# Designing a minibinder against fumarase D

The binder covers a mostly helical surface of fumarase D from Enterobacteriaceae. A cluster of aspartates lies at one end, followed by a stretch of small and hydrophobic side chains, with an arginine and a proline-containing loop nearby. All structures and binding effects here are computed, not measured, and may be mistaken.

Target sequence: MLNPGKKHTARFSLMSDNETEDDTDDMIYDEACRIIGQCCLMLASNGSETNRAQLTYQLKRLHWKVMEQTDFSHTGILLAIELLSPPEEGVKH

Starting binder sequence: SREERIKENMLLFVDMLSDLSEEVREELRELVRRGDLVRALEVAVDAIRRVGASADGLIMIHYFVNVVLPPGSPEARRIKRKAREGYLEWRRRQ

Backbone model:
């Protein structure tokens, strides 16, 4: 069972320690930003467009390749894709 | 050198900040060229948050902070917090 963010808040000590939650979120966010940054700079150095749509496309390709090679979903790549997506893009209020 | 590659990458990044005025972009390029990379990141994060339009820019600030500054340093934590706050502000407006 993978827990890339917070699946549930049933854990006793984490409810009372905001700093621990922030540190965990910072590490996951750091990893996603590293993935986006590396992808963005690779595209720019090759003369490719670096808009959000192109970044998202390349990250989805990367996620596909990693899943195909490892049989596991990569949570850092998934978060990277989510960060570039508008909130509730598929379900708009 | 590693430092020169970082500067080249940061100049590429500045060119991607189309929502910032040319005056601000030139200020950033000058800071980068002289090697004042931490100041460049601080000016950039404040400028991007003021405009409120660039999720990508705030994410890239976070990336560059981790490239330029030691992990966990007070400056790194401060600038990354500003960038993440700006990203969350952008997200709420969407």
């Amino acid at each position: 069972m993978l827990n890339p963010g917070k699946k549930h808040t049933a854990r006793f000590s984490l409810m009372s320690d905001n700093e621990t939650e922030d540190d965990t979120d910072d590490m996951i966010y750091d990893e996603a930003c590293r993935i986006i940054g590396q992808c963005c700079l690779m595209l720019a150095s090759n003369g490719s467009e670096t808009n959000r749509a192109q970044l998202t496309y390349q990250l989805k390709r990367l996620h596909w390749k990693v899943m195909e090679q490892t049989d596991f979903s990569h949570t850092g790549i998934l978060l990277a894709i989510e960060l570039l997506s508008p909130p509730e893009e598929g379900v708009k209020h | 050198s590693r430092e020169e590659r970082i500067k080249e990458n940061m100049l590429l990044f500045v060119d991607m900040l189309s929502d910032l005025s040319e005056e601000v972009r030139e200020e950033l390029r000058e800071l980068v060229r002289r090697g004042d990379l931490v100041r460049a990141l601080e000016v950039a994060v404040d400028a991007i948050r003021r405009v409120g339009a660039s999720a990508d820019g705030l994410i890239m600030i976070h990336y560059f902070v981790n490239v330029v500054l030691p992990p966990g340093s007070p400056e790194a934590r401060r600038i990354k917090r500003k960038a993440r706050e700006g990203y969350l502000e952008w997200r709420r407006r969407q």

The binder's helix 4 lies across this surface, placing I59, M60, Y63 and F64 against the target's stretch from C33 to L41, with helices 1 and 5 also making contact. Each variant is made from, and compared with, the best design so far, called the template. Edits always refer to binder residues.

1. The first variant combines D56->T, Y63->H and N66->F in helix 4 with Y87->V in helix 5. D56 touches target R52, Y63 covers target C33, R34, G37 and L41, N66 hydrogen-bonds to target D30, and Y87 bonds to the backbone of target L83. The variant is predicted to engage the target far less strongly than the template does. H63 keeps only target G37 and L41, F66 rests against target D30 and R34, and T56 and V87 make glancing contacts. Lost coverage and hydrogen bonds probably contribute, but no single edit can be blamed.

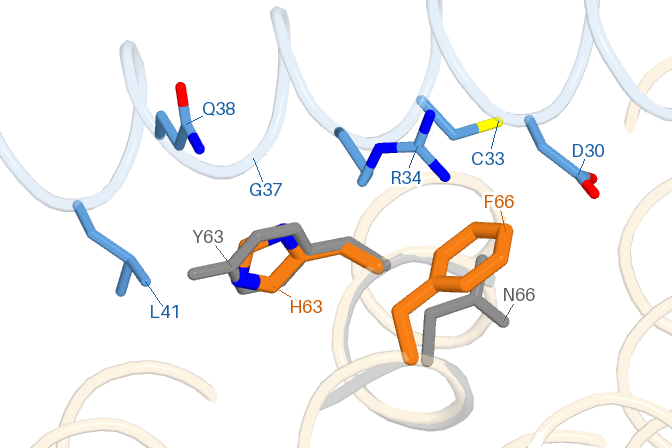
Y63->H and N66->F beside target D30, C33, R34, G37 and L41, with old side chains gray, new ones orange and target residues blue. The close-ups each come from a single predicted structure, whose polar contacts are dashed; the text follows the consensus of the predictions, so the two can differ.

2. F64->Y adds a hydroxyl to a helix 4 ring that rests against target L41. Checked in silico, it looks like a large binding downgrade. The variant has no reliable modelled placement, so its contacts cannot be read. One possibility is that this hydrophobic setting offers the hydroxyl neither room nor a partner.

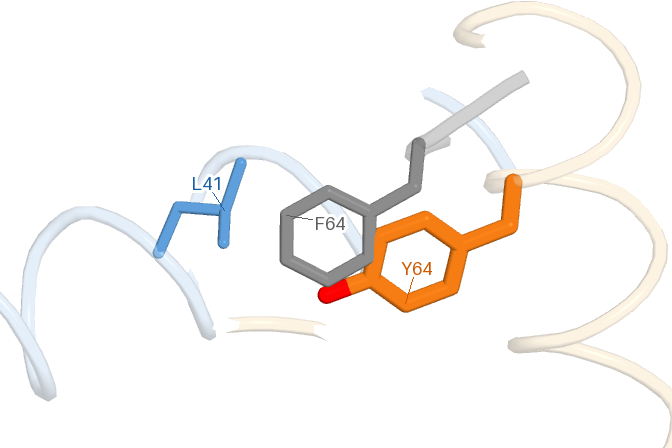
F64->Y beside target L41.

3. D56->W replaces the small acid touching target R52 with the largest aromatic side chain. Think of it as a predicted downgrade to binding. W56 meets target C40 instead of R52, while binder I59 picks up target L83. The added hydrophobic contact apparently does not pay for fitting so large a ring here.

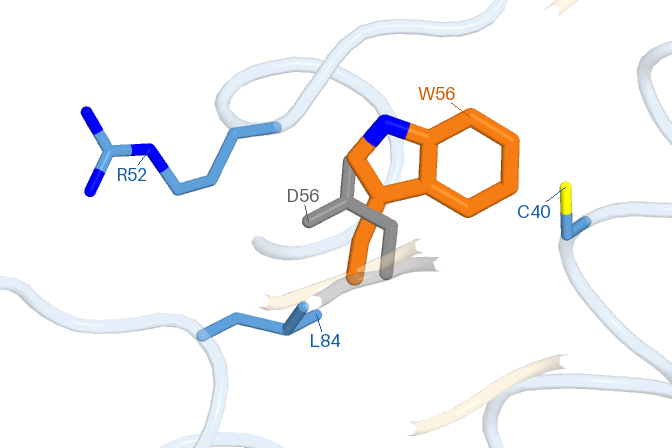
D56->W with target C40, R52 and L84.

4. V65->A shortens a helix 4 residue that has no lasting contact with the target. What this edit does to predicted binding is strengthen it, and the variant becomes the template. A65 is also out of contact, but binder L12 gains target S45 and I59 gains target L83, while D56 leaves target R52 and H62 lies less closely against target D30. Alanine favors helices more than valine does and takes less room, so it may let the binder settle differently.

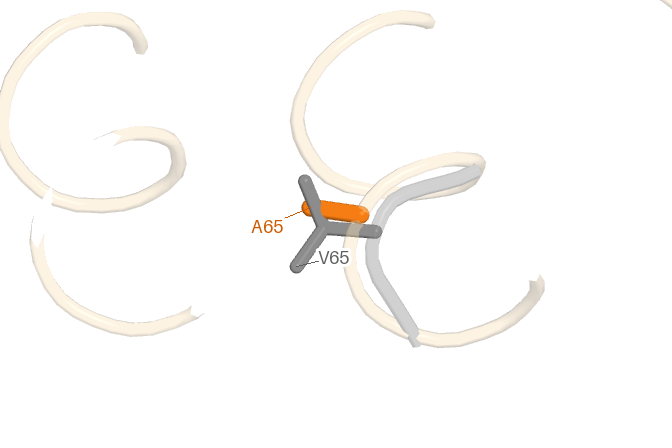
V65->A, with no target residue close enough to be drawn.

5. V43->I enlarges a helix 3 residue that makes no regular target contact. The variant is predicted to engage the target about as strongly as the template does, and it is not kept. I43 likewise stays clear of the interface, and the fold seems to absorb the extra carbon.

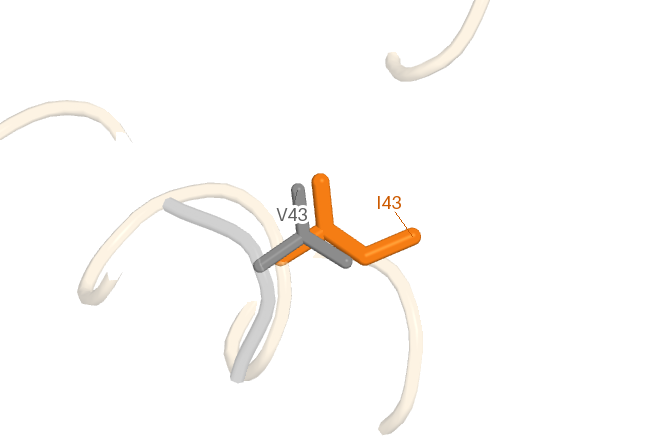
V43->I, with no target residue near enough to show.

6. This variant joins N9->Q, V32->I, L58->F and H62->N. N9, in helix 1, touches target L41, and H62, in helix 4, lies against target Y29 and C33 and hydrogen-bonds to D30. V32 and L58 are out of contact. In silico, the set looks like a binding downgrade. Q9 keeps target L41 and N62 keeps target C33 and the D30 bond, but loses Y29. Binder L12 leaves target S45 and Y63 leaves target C33, although D56 regains target R52. The larger I32 and F58 could disturb the binder's own packing, but the cause is not isolated.

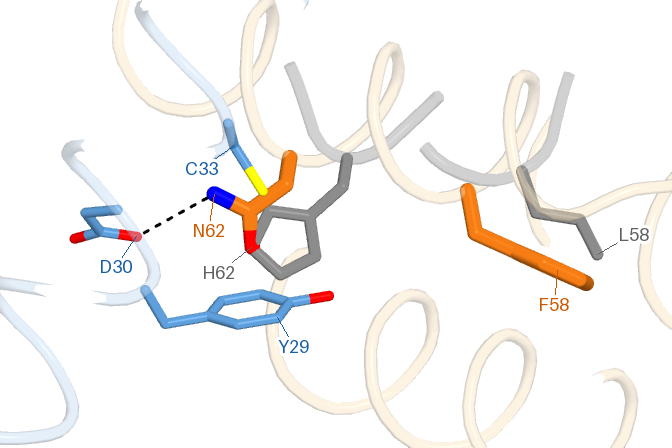
H62->N and L58->F with target Y29, D30 and C33.

7. S54->D puts a negative charge in the loop before helix 4, where serine has no consistent target contact. Think of it as a neutral edit for predicted binding, leaving the template unchanged. D54 finds no steady partner either, and binder I59 loses target L83. A charge left unpaired would be expected to add little.

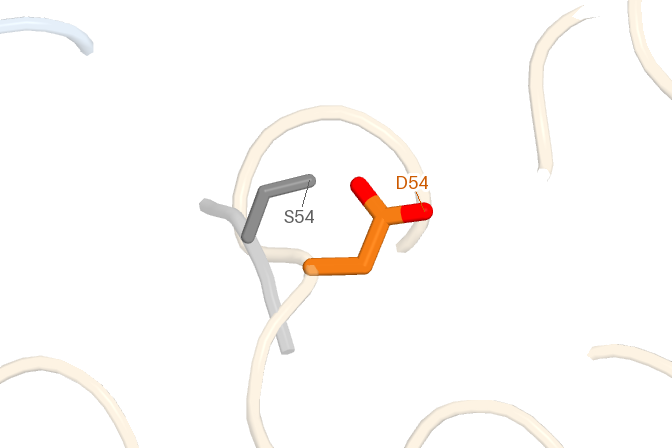
S54->D, with no target residue within drawing range.

8. I59->L, F64->W, R84->K and W90->Y each keep the general character of an interface residue. I59 contacts target C33, I36 and L83, F64 meets target L41, R84 pairs with target D26 beside Y29, and W90 lies against target R52. What the set does to predicted binding is weaken it greatly. W64 and K84 keep their partners, but L59 retains only target L83 and Y90 just grazes target R52. Shape probably matters as well as chemical class, though the edits cannot be judged separately.

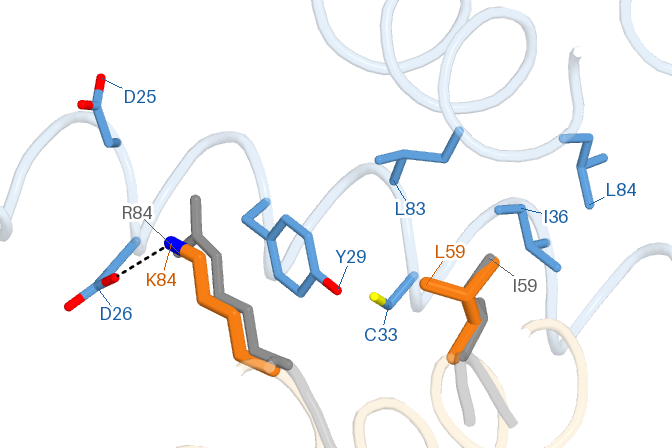
I59->L and R84->K with target D26, Y29, C33, I36 and L83.

9. A55->M lengthens a helix 4 residue that only brushes target L83. The variant is predicted to engage the target less strongly than the template does. M55 reaches target R52 and L84, so the contacts alone do not explain the decline. Immobilizing a flexible side chain may cost more than it gains.

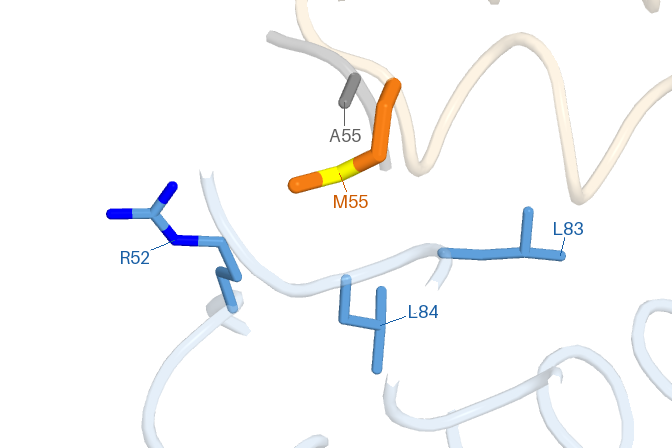
A55->M with target R52, L83 and L84.

10. Here N9->R, A55->F, D56->I and V67->R come together. N9 touches target L41, A55 brushes target L83, D56 skims target T50 and L84, and V67 has no steady partner. Checked in silico, the combination looks like a wash and is not kept. R9 stays on target L41, F55 meets target R52 and L84, I56 meets target L55, and R67 remains unengaged. Binder I59 loses target L83, and R91 loses its bond to the target E82 backbone. Gains and losses may cancel.

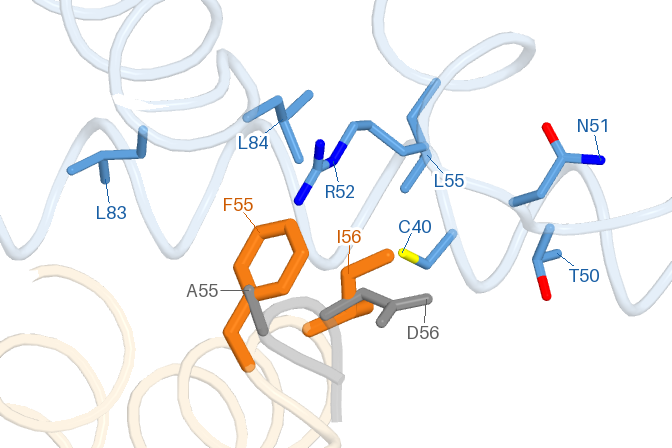
D56->I and A55->F with target T50, R52, L55, L83 and L84.

11. This variant carries D19->E, S54->D, D56->H and H62->N. Loop residues D19 and S54 are out of contact, D56 skims target T50 and L84, and H62 engages target Y29, D30 and C33. Think of the set as a predicted upgrade to binding, and all four edits pass into the template. D54 now forms a salt bridge with target R52, while H56 hydrogen-bonds to the target T50 backbone and touches target L55. N62 preserves the histidine's partners and E19 has none, though I59 loses target L83 and Y63 loses target C33. Since S54->D alone was neutral, its salt bridge may depend on a companion edit, plausibly the removal of the neighboring acid at 56.

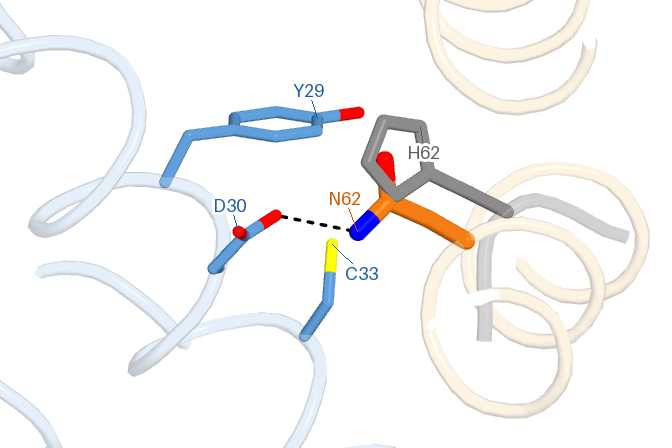
H62->N with target Y29, D30 and C33.

12. Y87->N removes the helix 5 ring that lies against target L83 and hydrogen-bonds to its backbone. What this does to predicted binding is weaken it. N87 only grazes target Y29, and binder D54 sits less snugly against target R52. Asparagine can form hydrogen bonds, but it seems too short to reach this one and offers little hydrophobic surface.

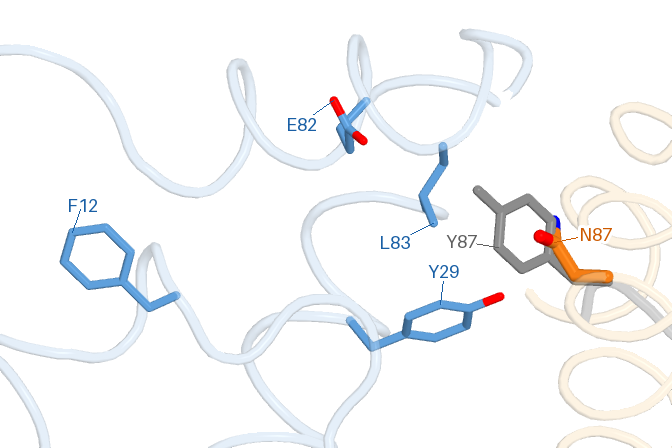
Y87->N with target Y29, E82 and L83.

13. N9->I makes the helix 1 residue touching target L41 hydrophobic. The variant is predicted to engage the target far less strongly than the template does. I9 still meets target L41, but binder F64 no longer does, and binder L12 leaves target S45. Isoleucine branches close to the backbone and may crowd its neighbors, unlike the glutamine and arginine tried here, both of which left F64 in contact.

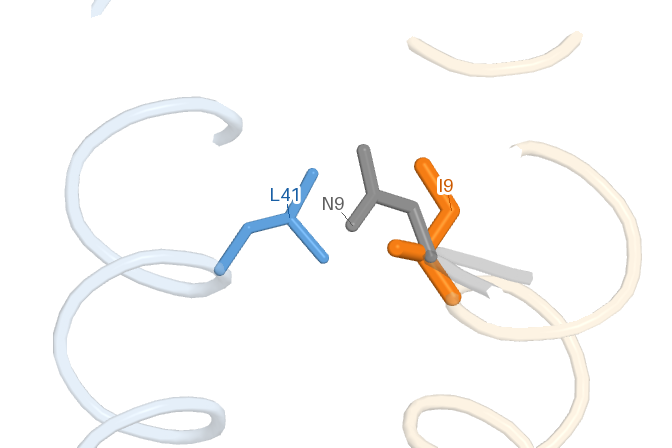
N9->I beside target L41.

14. N62->H restores histidine where asparagine touches target Y29 and C33 and hydrogen-bonds to D30. In silico, it looks like a wash, so the template keeps N62. H62 makes the same contacts, and either side chain can donate a hydrogen bond to aspartate. This suggests that the predicted gain in variant 11 came from its other edits.

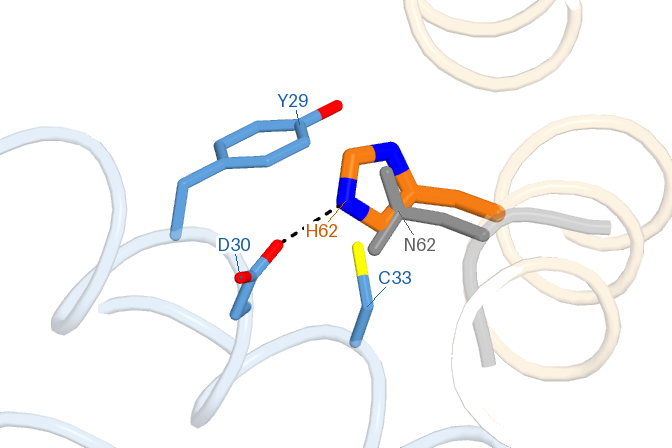
N62->H with target Y29, D30 and C33.

15. M16->L in helix 1 accompanies R84->Y, W90->L and R91->K in helix 5. M16 contacts target C40 and T50, R84 pairs with target D26 beside Y29, W90 covers target R52 and P86, and R91 touches target P87. Think of the set as a large predicted downgrade to binding. L16 loses target C40, Y84 loses the salt bridge, L90 falls out of contact, and K91 only brushes the target. Binder D54 also loses its bridge to target R52, and Y87 its backbone bond. These combined losses probably outweigh the new contacts of I59 with target L83 and Y87 with target Y29.

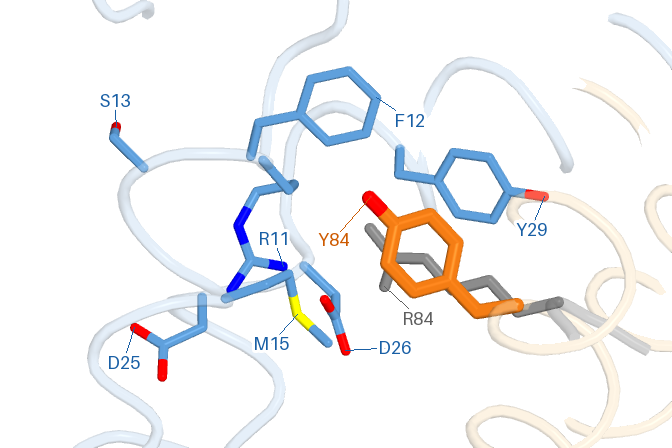
R84->Y with target D25, D26 and Y29 among the surrounding residues.

16. This variant combines D54->E, Y63->E, R81->D and Q94->M. D54 pairs with target R52, Y63 covers target R34, G37 and L41, R81 is out of contact, and the terminal Q94 touches target P86. What the set does to predicted binding is weaken it sharply. E54 keeps the salt bridge and M94 keeps target P86, but E63 retains only target R34, and binder F64 loses target L41. Putting an acid over the hydrophobic patch is a likely cause, although it is not tested alone.

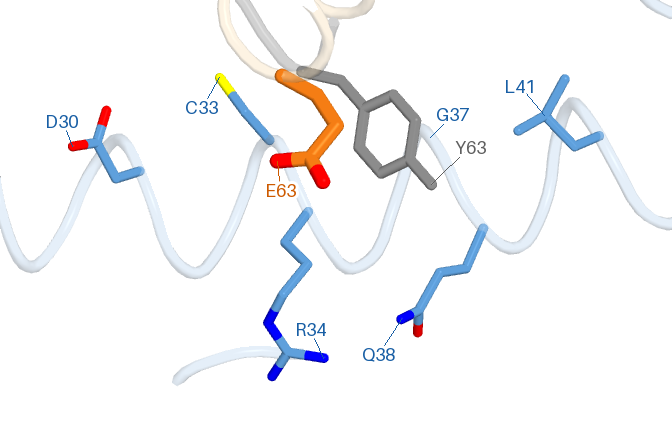
Y63->E with target C33, R34, G37 and L41.

The best design overall is variant 11, which carries D19->E, S54->D, D56->H, H62->N and V65->A. It is predicted to bind far better than the starting design, and its interface is modelled with confidence.

Final binder sequence: SREERIKENMLLFVDMLSELSEEVREELRELVRRGDLVRALEVAVDAIRRVGADAHGLIMINYFANVVLPPGSPEARRIKRKAREGYLEWRRRQ

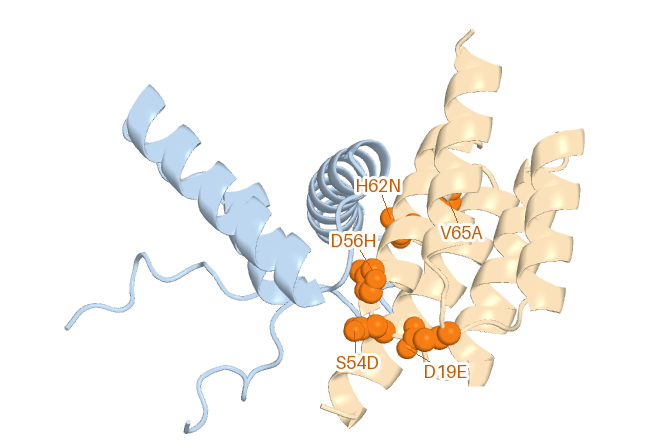
The final complex, with the target pale blue, the binder pale orange and the side chains that differ from the start shown as orange spheres.

The predictions favor a closely fitted hydrophobic center, with binder M16, I59, M60, Y63 and F64 covering the target from C33 to L41. Phenylalanine is preferred to tyrosine at 64 and asparagine to isoleucine at 9, while alanine at 65 seems to help indirectly.

Around that center, the favored design matches the target's polar groups. Binder K80 and R84 pair with target D30 and D26, and N66 and either asparagine or histidine at 62 hydrogen-bond to target D30. Binder Y87 reaches the target L83 backbone, and W90 covers target R52 and P86. D54 and H56 engage target R52 and the T50 backbone, although their predicted benefit appears only within a group of edits.

The predictions argue against methionine at 55, tryptophan at 56 and asparagine at 87, and, less directly, against giving up the tyrosine at 63 or the tryptophan at 90. Added bulk or hydrophobicity is no reliable route to stronger predicted binding on this surface.